Designing a minibinder against cold shock-like protein CspA

The target is the cold shock-like protein CspA from Pseudomonadota, a member of a family that binds single-stranded nucleic acids. The site is a sheet face with exposed aromatic side chains, bordered by lysine-bearing loops and a short helix.

Target sequence: MPTGTVKWFNDAKGFGFIQPDGGGPDAFAHFSAIEGEGFKSLKEGARVSFELNNGAKGLMATHILAERSAALPAQAAQDSPGPVT

Starting binder, a helical protein of 87 residues: SLENMSLEELFAKYKNLMKEFERKEKEGDEKAMEELAEQINMTFMEVMMKLAAQKYSEEEMNKMSMMEIFQKLSDNGFERFENFLAQ

Modelled complex:
Amino acid sequence: MPTGTVKWFNDAKGFGFIQPDGGGPDAFAHFSAIEGEGFKSLKEGARVSFELNNGAKGLMATHILAERSAALPAQAAQDSPGPVT
Amino acid sequence: SLENMSLEELFAKYKNLMKEFERKEKEGDEKAMEELAEQINMTFMEVMMKLAAQKYSEEEMNKMSMMEIFQKLSDNGFERFENFLAQ
């Protein structure tokens, strides 16, 4: 699952760009592609996971999830086993 | 194809897709929202590229990344689209 950092996001206009961790072009992010309840914007500098789609005009991020800091440490220990068993 | 649509047609398509997205959100239909989001994102990107093409020369466009173009339009050149959406 690709991850990256929100480079900027314009709340009023509902779009921005994500910098992928592995390098490469910045990915376009629209608020409708953000998953999760109640939160349809991204904070500059936030860490996100997403899928990359190579559109005719450039990279688009879909299935964008902002990381929750409080819960992930416990999940990291759970993720030590391989794929779903 | 989106490339063959006029800017006015793209504005209308985007607006209709957003209306459907909001309806599905109220219904809690996450699968429909995801499918609509794909169309919304592609349509929005085409709108922005066509707005850029009306504002910048091909030479200027070749010197800028997509992020730079969209950021510039956000600062100046997005108003026509916003006005259409707000009607």

Binder helices 2 and 4 cover the target's W8, F15, F17, F28 and H30, while acidic binder residues pair with the target's K13 and K57. All structures and effects on binding here are computed, not measured, and reflect how a prediction model judges the interface. Each variant is made from the incumbent, the best design so far, and its substitutions carry forward only if it takes that place.

1. E34L and F44Y change a glutamate near target E35 and H63 and a ring lying against target F15, F28 and H30. Predicted binding comes out weaker than for the incumbent. L34 removes a like-charge pairing and Y44 keeps the ring's partners, but binder E46 loses its salt bridge to target K57. Burying a hydroxyl among aromatic rings may be costly.

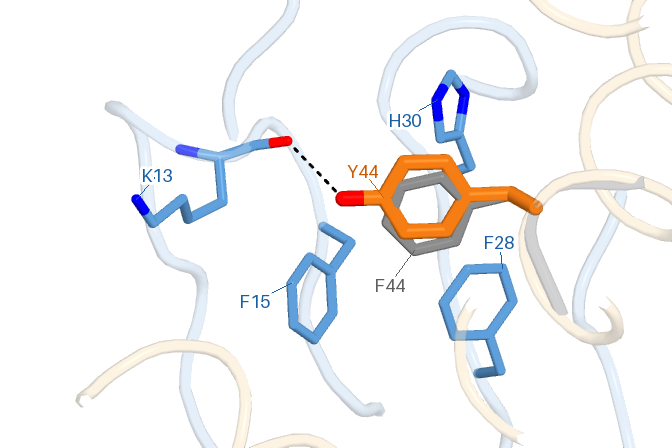
F44Y beside target K13, F15, F28 and H30, with the old side chain gray, the new one orange and target residues blue. Here and below, any dashes link polar atoms that lie close in one sampled model; the description keeps to bonds found in a majority of the models.

2. E38V replaces a glutamate with no stable contact, and Q71K a glutamine resting on target W8. Predicted affinity improves, and this variant becomes the incumbent. K71 stays on the tryptophan, while V38 grazes target M60, which binder N41 now also reaches. A cation beside the indole or a less polar setting for the methionine could explain the gain.

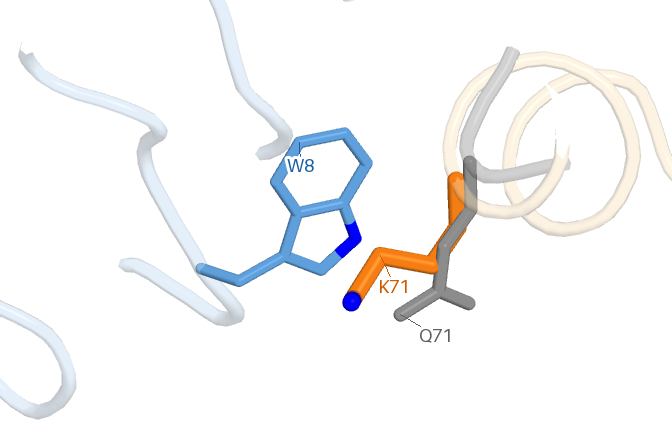
Q71K beside target W8.

3. E34T, M67R and F78Y alter residues touching, respectively, target H63, target K7, W8, F17 and D26, and target K13 and F15. Together they sharply reduce predicted binding. T34 keeps the histidine, R67 forms a salt bridge with target D26 but sits near the like-charged K7, and Y78 disengages. Repulsion and lost packing may outweigh the new bridge.

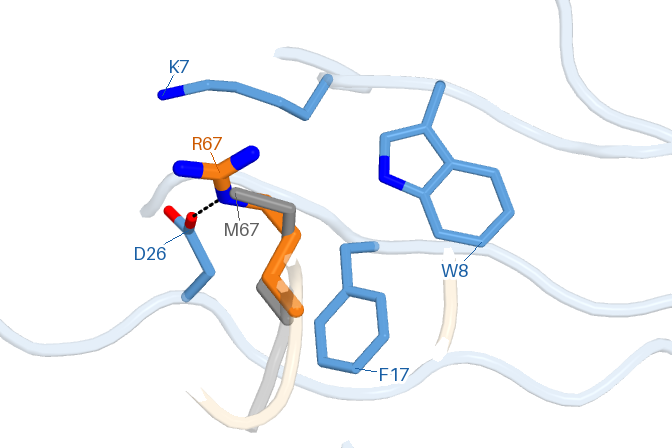
M67R among target K7, W8, F17 and D26.

4. E34N, N41S and M49Y all lie in helix 2, where the old residues meet target H63, target F28, H30, S32 and M60, and target K57, respectively. The model suggests higher affinity, making this the new incumbent. N34 removes the like charge near target E35, and Y49 lies along the lysine. S41 gives up a hydrogen bond to target S32, yet binder A37 and I40 now reach target A33 and H30. A smaller residue may let the helix settle closer, though no substitution is tested alone.

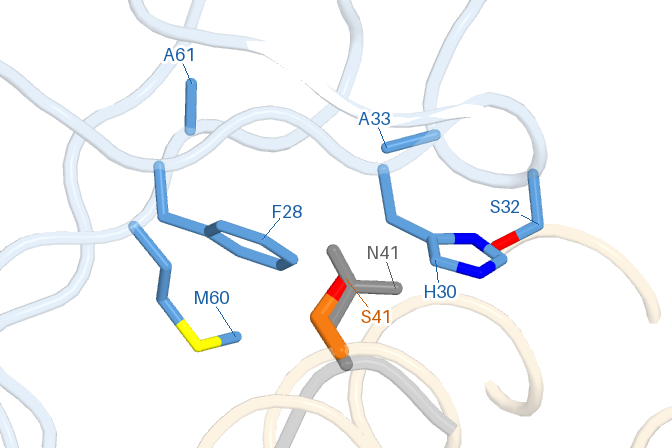
N41S among target F28, H30, S32, A33 and M60.

5. Y14K replaces a tyrosine that packs and hydrogen-bonds with target H30, and M48I a methionine on target F15. The modelled complex appears less stable than the incumbent. Neither new side chain holds a contact, which probably explains the loss.

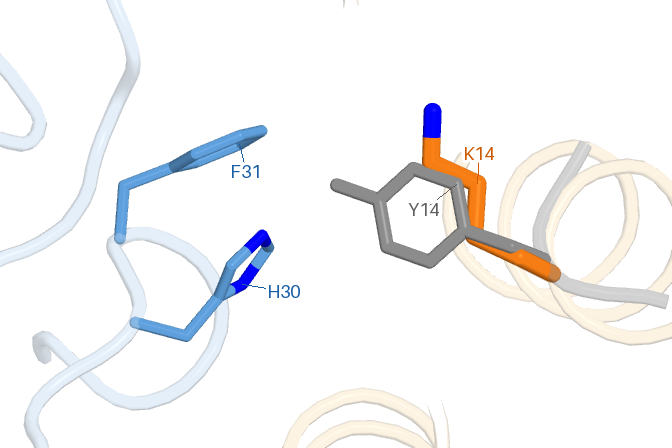
Y14K near target H30 and F31.

6. S41L and Y49D change the serine against target F28 and M60 and the tyrosine on target K57. The predicted association deteriorates. D49 gains a salt bridge to that lysine and L41 adds target H30 and A33, but binder V38 leaves target M60. The leucine may wedge the helix outward.

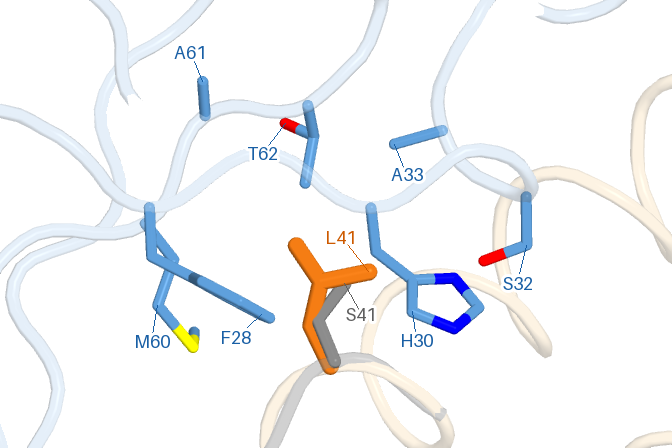
S41L among target F28, H30, A33 and M60.

7. M18F and I40V affect residues touching target F31 and target H30 and S32, respectively. Computed binding comes out far weaker. F18 keeps its partner, while V40 loses target S32. So modest a change in contacts does not explain the size of the drop.

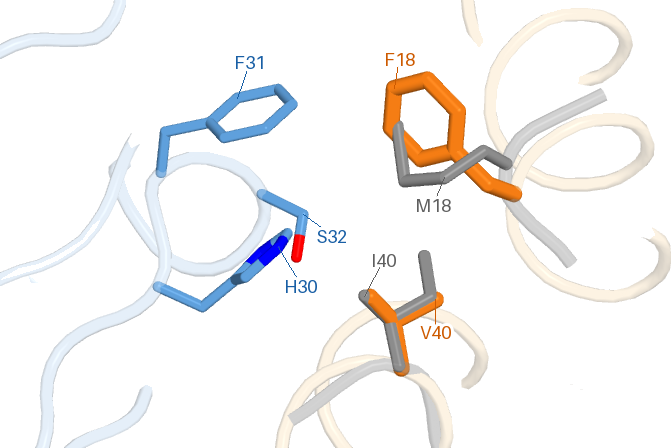
I40V and M18F beside target H30, F31 and S32.

8. F21Y alters a ring on target S32, and F70L one nestled among target F15, F17 and F28. Predicted affinity worsens. Y21 adds a hydrogen bond to the serine's backbone and L70 keeps the same neighbours, but binder M66 loses target F17 and G58. Leucine may fill this aromatic patch less well.

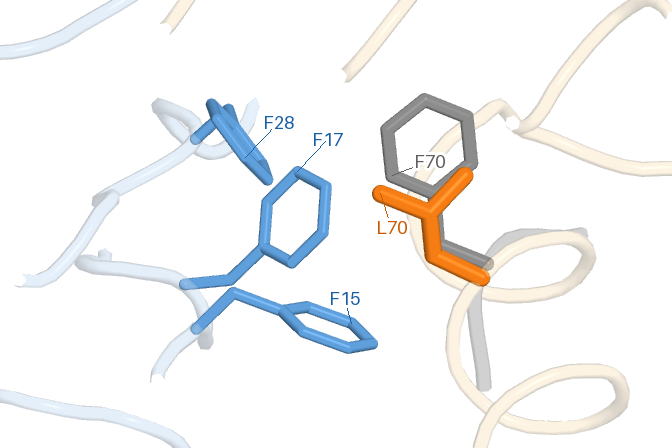
F70L against target F15, F17 and F28.

9. Y49D and M67I replace the tyrosine on target K57 and the methionine over target K7, W8 and F17. The pair reduces predicted binding. D49 again bridges to the lysine and I67 adds target D26, while binder V38 loses target M60. An exposed salt bridge may be a poor trade for tyrosine's broad surface.

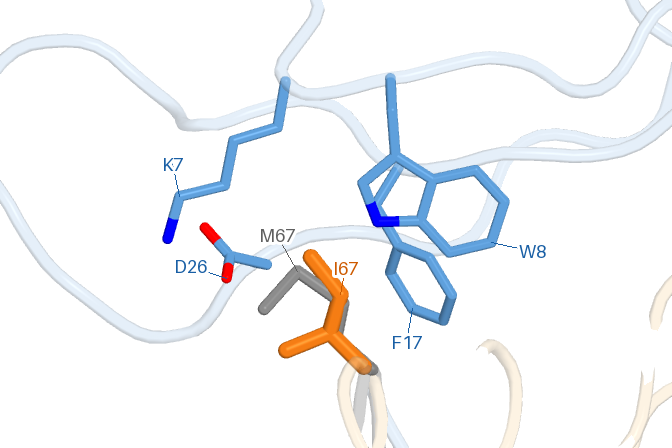
M67I among target K7, W8, F17 and D26.

10. F21A and F78T remove the rings touching target S32 and target K13 and F15, respectively. The model leaves affinity about where it was. A21 makes no lasting contact, and T78 hydrogen-bonds to target K13. Both rings seem dispensable, although the new bond may offset a loss.

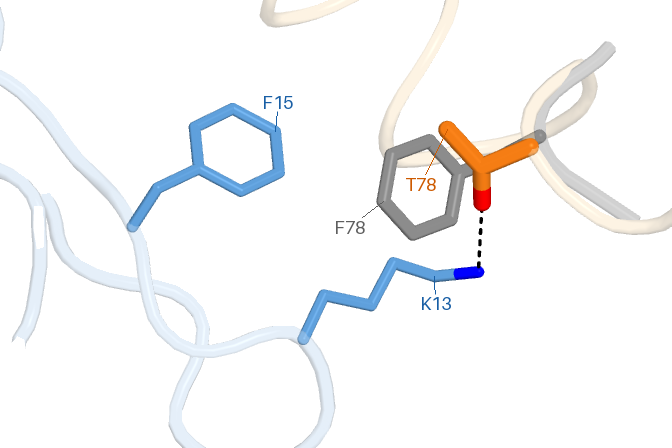
F78T beside target K13 and F15.

11. S41Q and F78W enlarge the serine on target F28 and M60 and the ring on target K13 and F15. The predicted complex appears less stable. W78 keeps its partners and Q41 bonds to the backbone of target H30 and A61, but binder A37 and V38 lose target A33 and M60. Crowding at position 41 is again plausible.

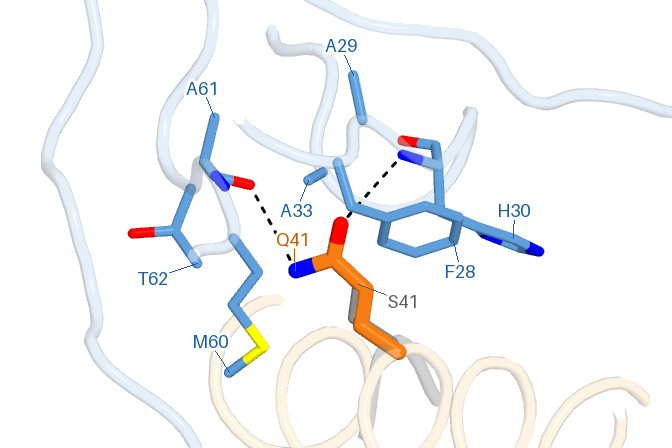
S41Q among target F28, H30, A33, M60 and A61.

12. M42L and M45L replace methionines that share target M60, with M45 also reaching target F28, K57 and G58. The association seems to deteriorate in the model. L42 keeps its contact, but L45 retains only target F28. The shorter, branched leucine probably cannot span the same surface.

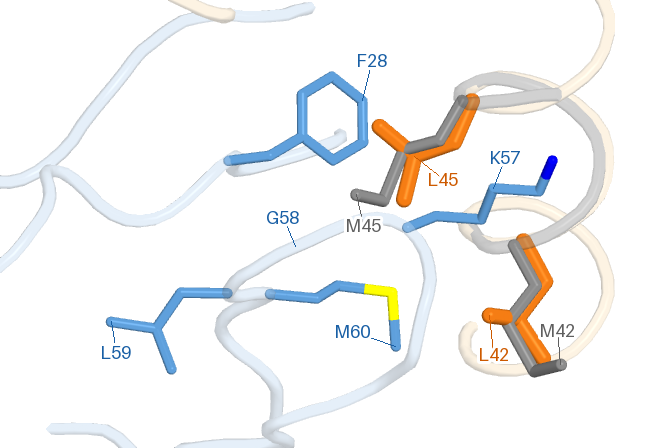
M45L and M42L beside target F28, K57, G58 and M60.

13. N34H, F70L and F78N change residues on target H63, target F15, F17 and F28, and target K13 and F15, respectively. Predicted binding comes out much weaker. H34 hydrogen-bonds to target H63, L70 keeps its neighbours and N78 loses contact. Removing both rings around target F15 may be responsible.

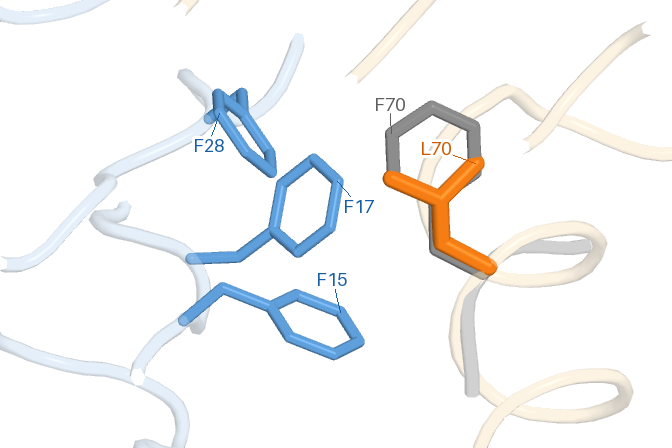
F70L among target F15, F17 and F28.

14. Y14F, N34E and M66S alter the hydrogen-bond partner of target H30, the asparagine on target H63 and the methionine on target F17 and G58. Computed affinity falls. F14 only brushes its histidine, E34 restores the like charge near target E35, and S66 trades the glycine contact for a backbone bond to target K57. The lost hydroxyl and renewed repulsion are both plausible causes.

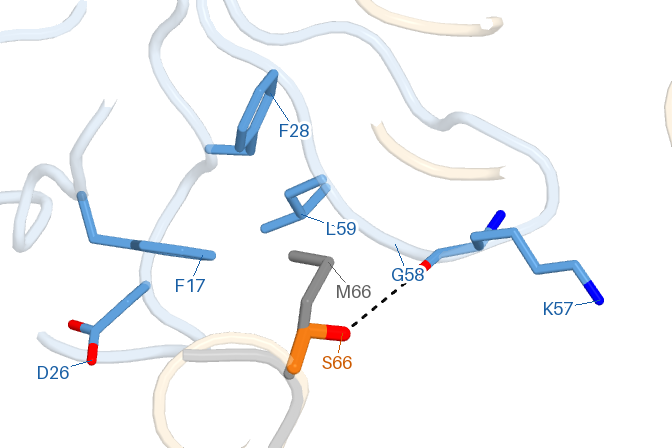
M66S near target F17, K57 and G58.

15. E25N changes a glutamate that skims target K40, and M67Y the methionine over target K7, W8 and F17. Predicted binding is essentially unaltered. N25 has no regular partner, while Y67 keeps the methionine's contacts, suggesting that an aromatic ring can serve here too.

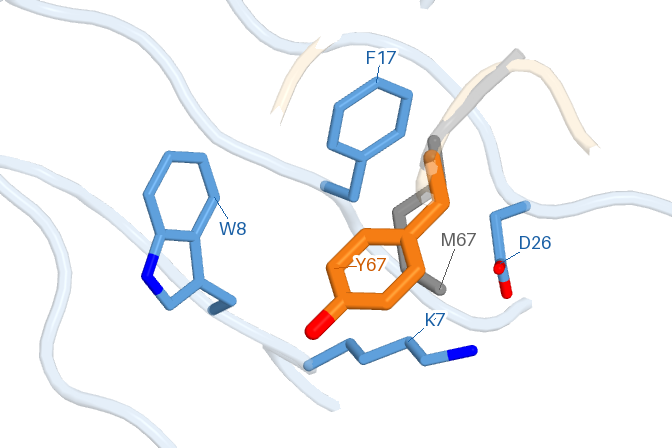
M67Y among target K7, W8, F17 and D26.

16. V38W and S41V add bulk to residues on target M60, the serine also touching target F28. The model suggests far lower affinity. W38 extends to target N53 and T62, and V41 to target H30, but binder A37 loses target A33 and contacts around target K13 rearrange. The added volume may shift how the binder sits.

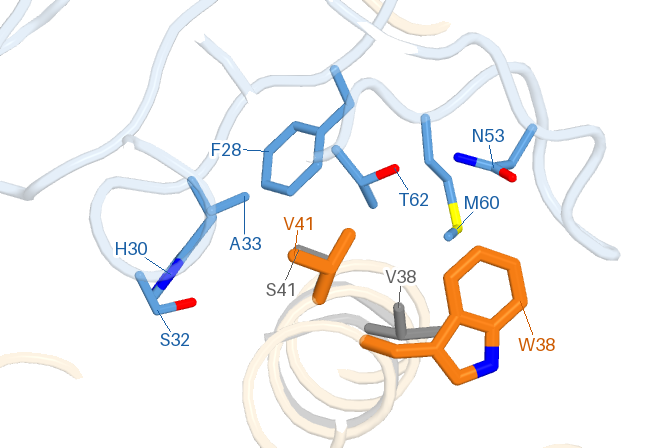
S41V and V38W among target F28, H30, N53, M60 and T62.

17. A37G, F44Y and S74A change residues on target S32 and A33, target F15, F28 and H30, and target K13 and F15, respectively. The modelled complex appears much less stable. G37 scarcely reaches the serine, A74 loses the lysine and Y44 keeps its neighbours. Glycine may loosen the helix, and the hydroxyl at 44 is again suspect.

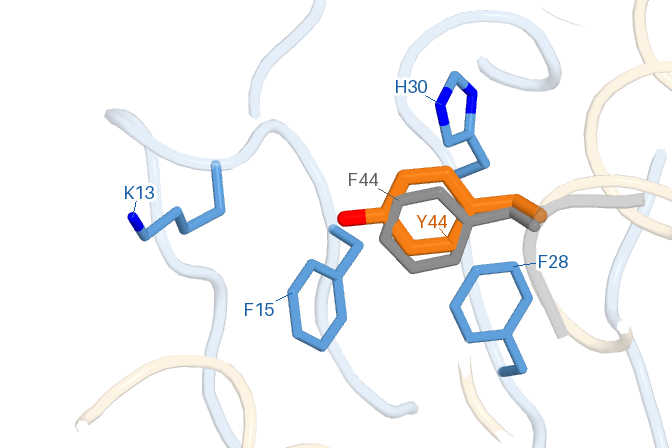
F44Y among target K13, F15, F28 and H30.

The best design is variant 4, which carries E34N, E38V, N41S, M49Y and Q71K. It is predicted to bind far better than the start, and its interface is modelled with confidence.

Final sequence: SLENMSLEELFAKYKNLMKEFERKEKEGDEKAMNELAVQISMTFMEVMYKLAAQKYSEEEMNKMSMMEIFKKLSDNGFERFENFLAQ

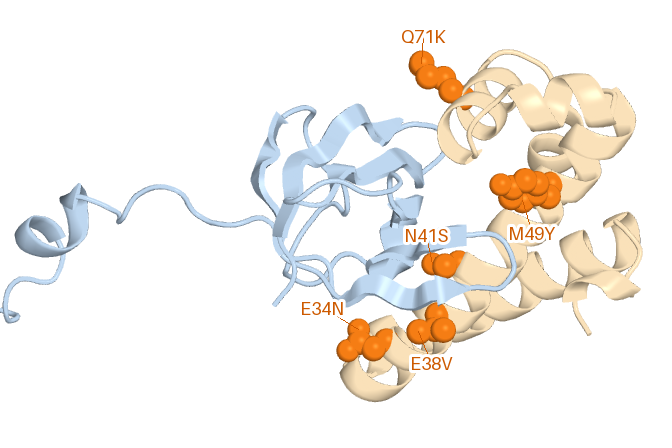
The final complex, with the target pale blue, the binder pale orange and side chains that differ from the start as orange spheres.

The predictions favor a close, largely nonpolar fit over the target's aromatic face, although substitutions come in groups and individual preferences remain inferences. Binder F44 and F70 supply plain aromatic rings at the centre, surrounded by flexible methionines at 45, 48 and 66, while Y14 offers target H30 both a ring and a hydroxyl. Along helix 2, the favored pattern is a neutral residue at 34, alanine at 37, valine at 38, isoleucine at 40 and a small serine at 41. At the rim, binder E46 and Y49 meet target K57, binder E82 pairs with target K13, and binder K71 rests on target W8. Position 67 accepts methionine or tyrosine, and positions 21 and 78 can do without rings.

The predictions disfavor variants with more bulk at 41, tyrosine at 44, leucine at 45 or 70, aspartate at 49 or arginine at 67. Added hydrogen bonds and salt bridges do not appear to make up for disturbed packing.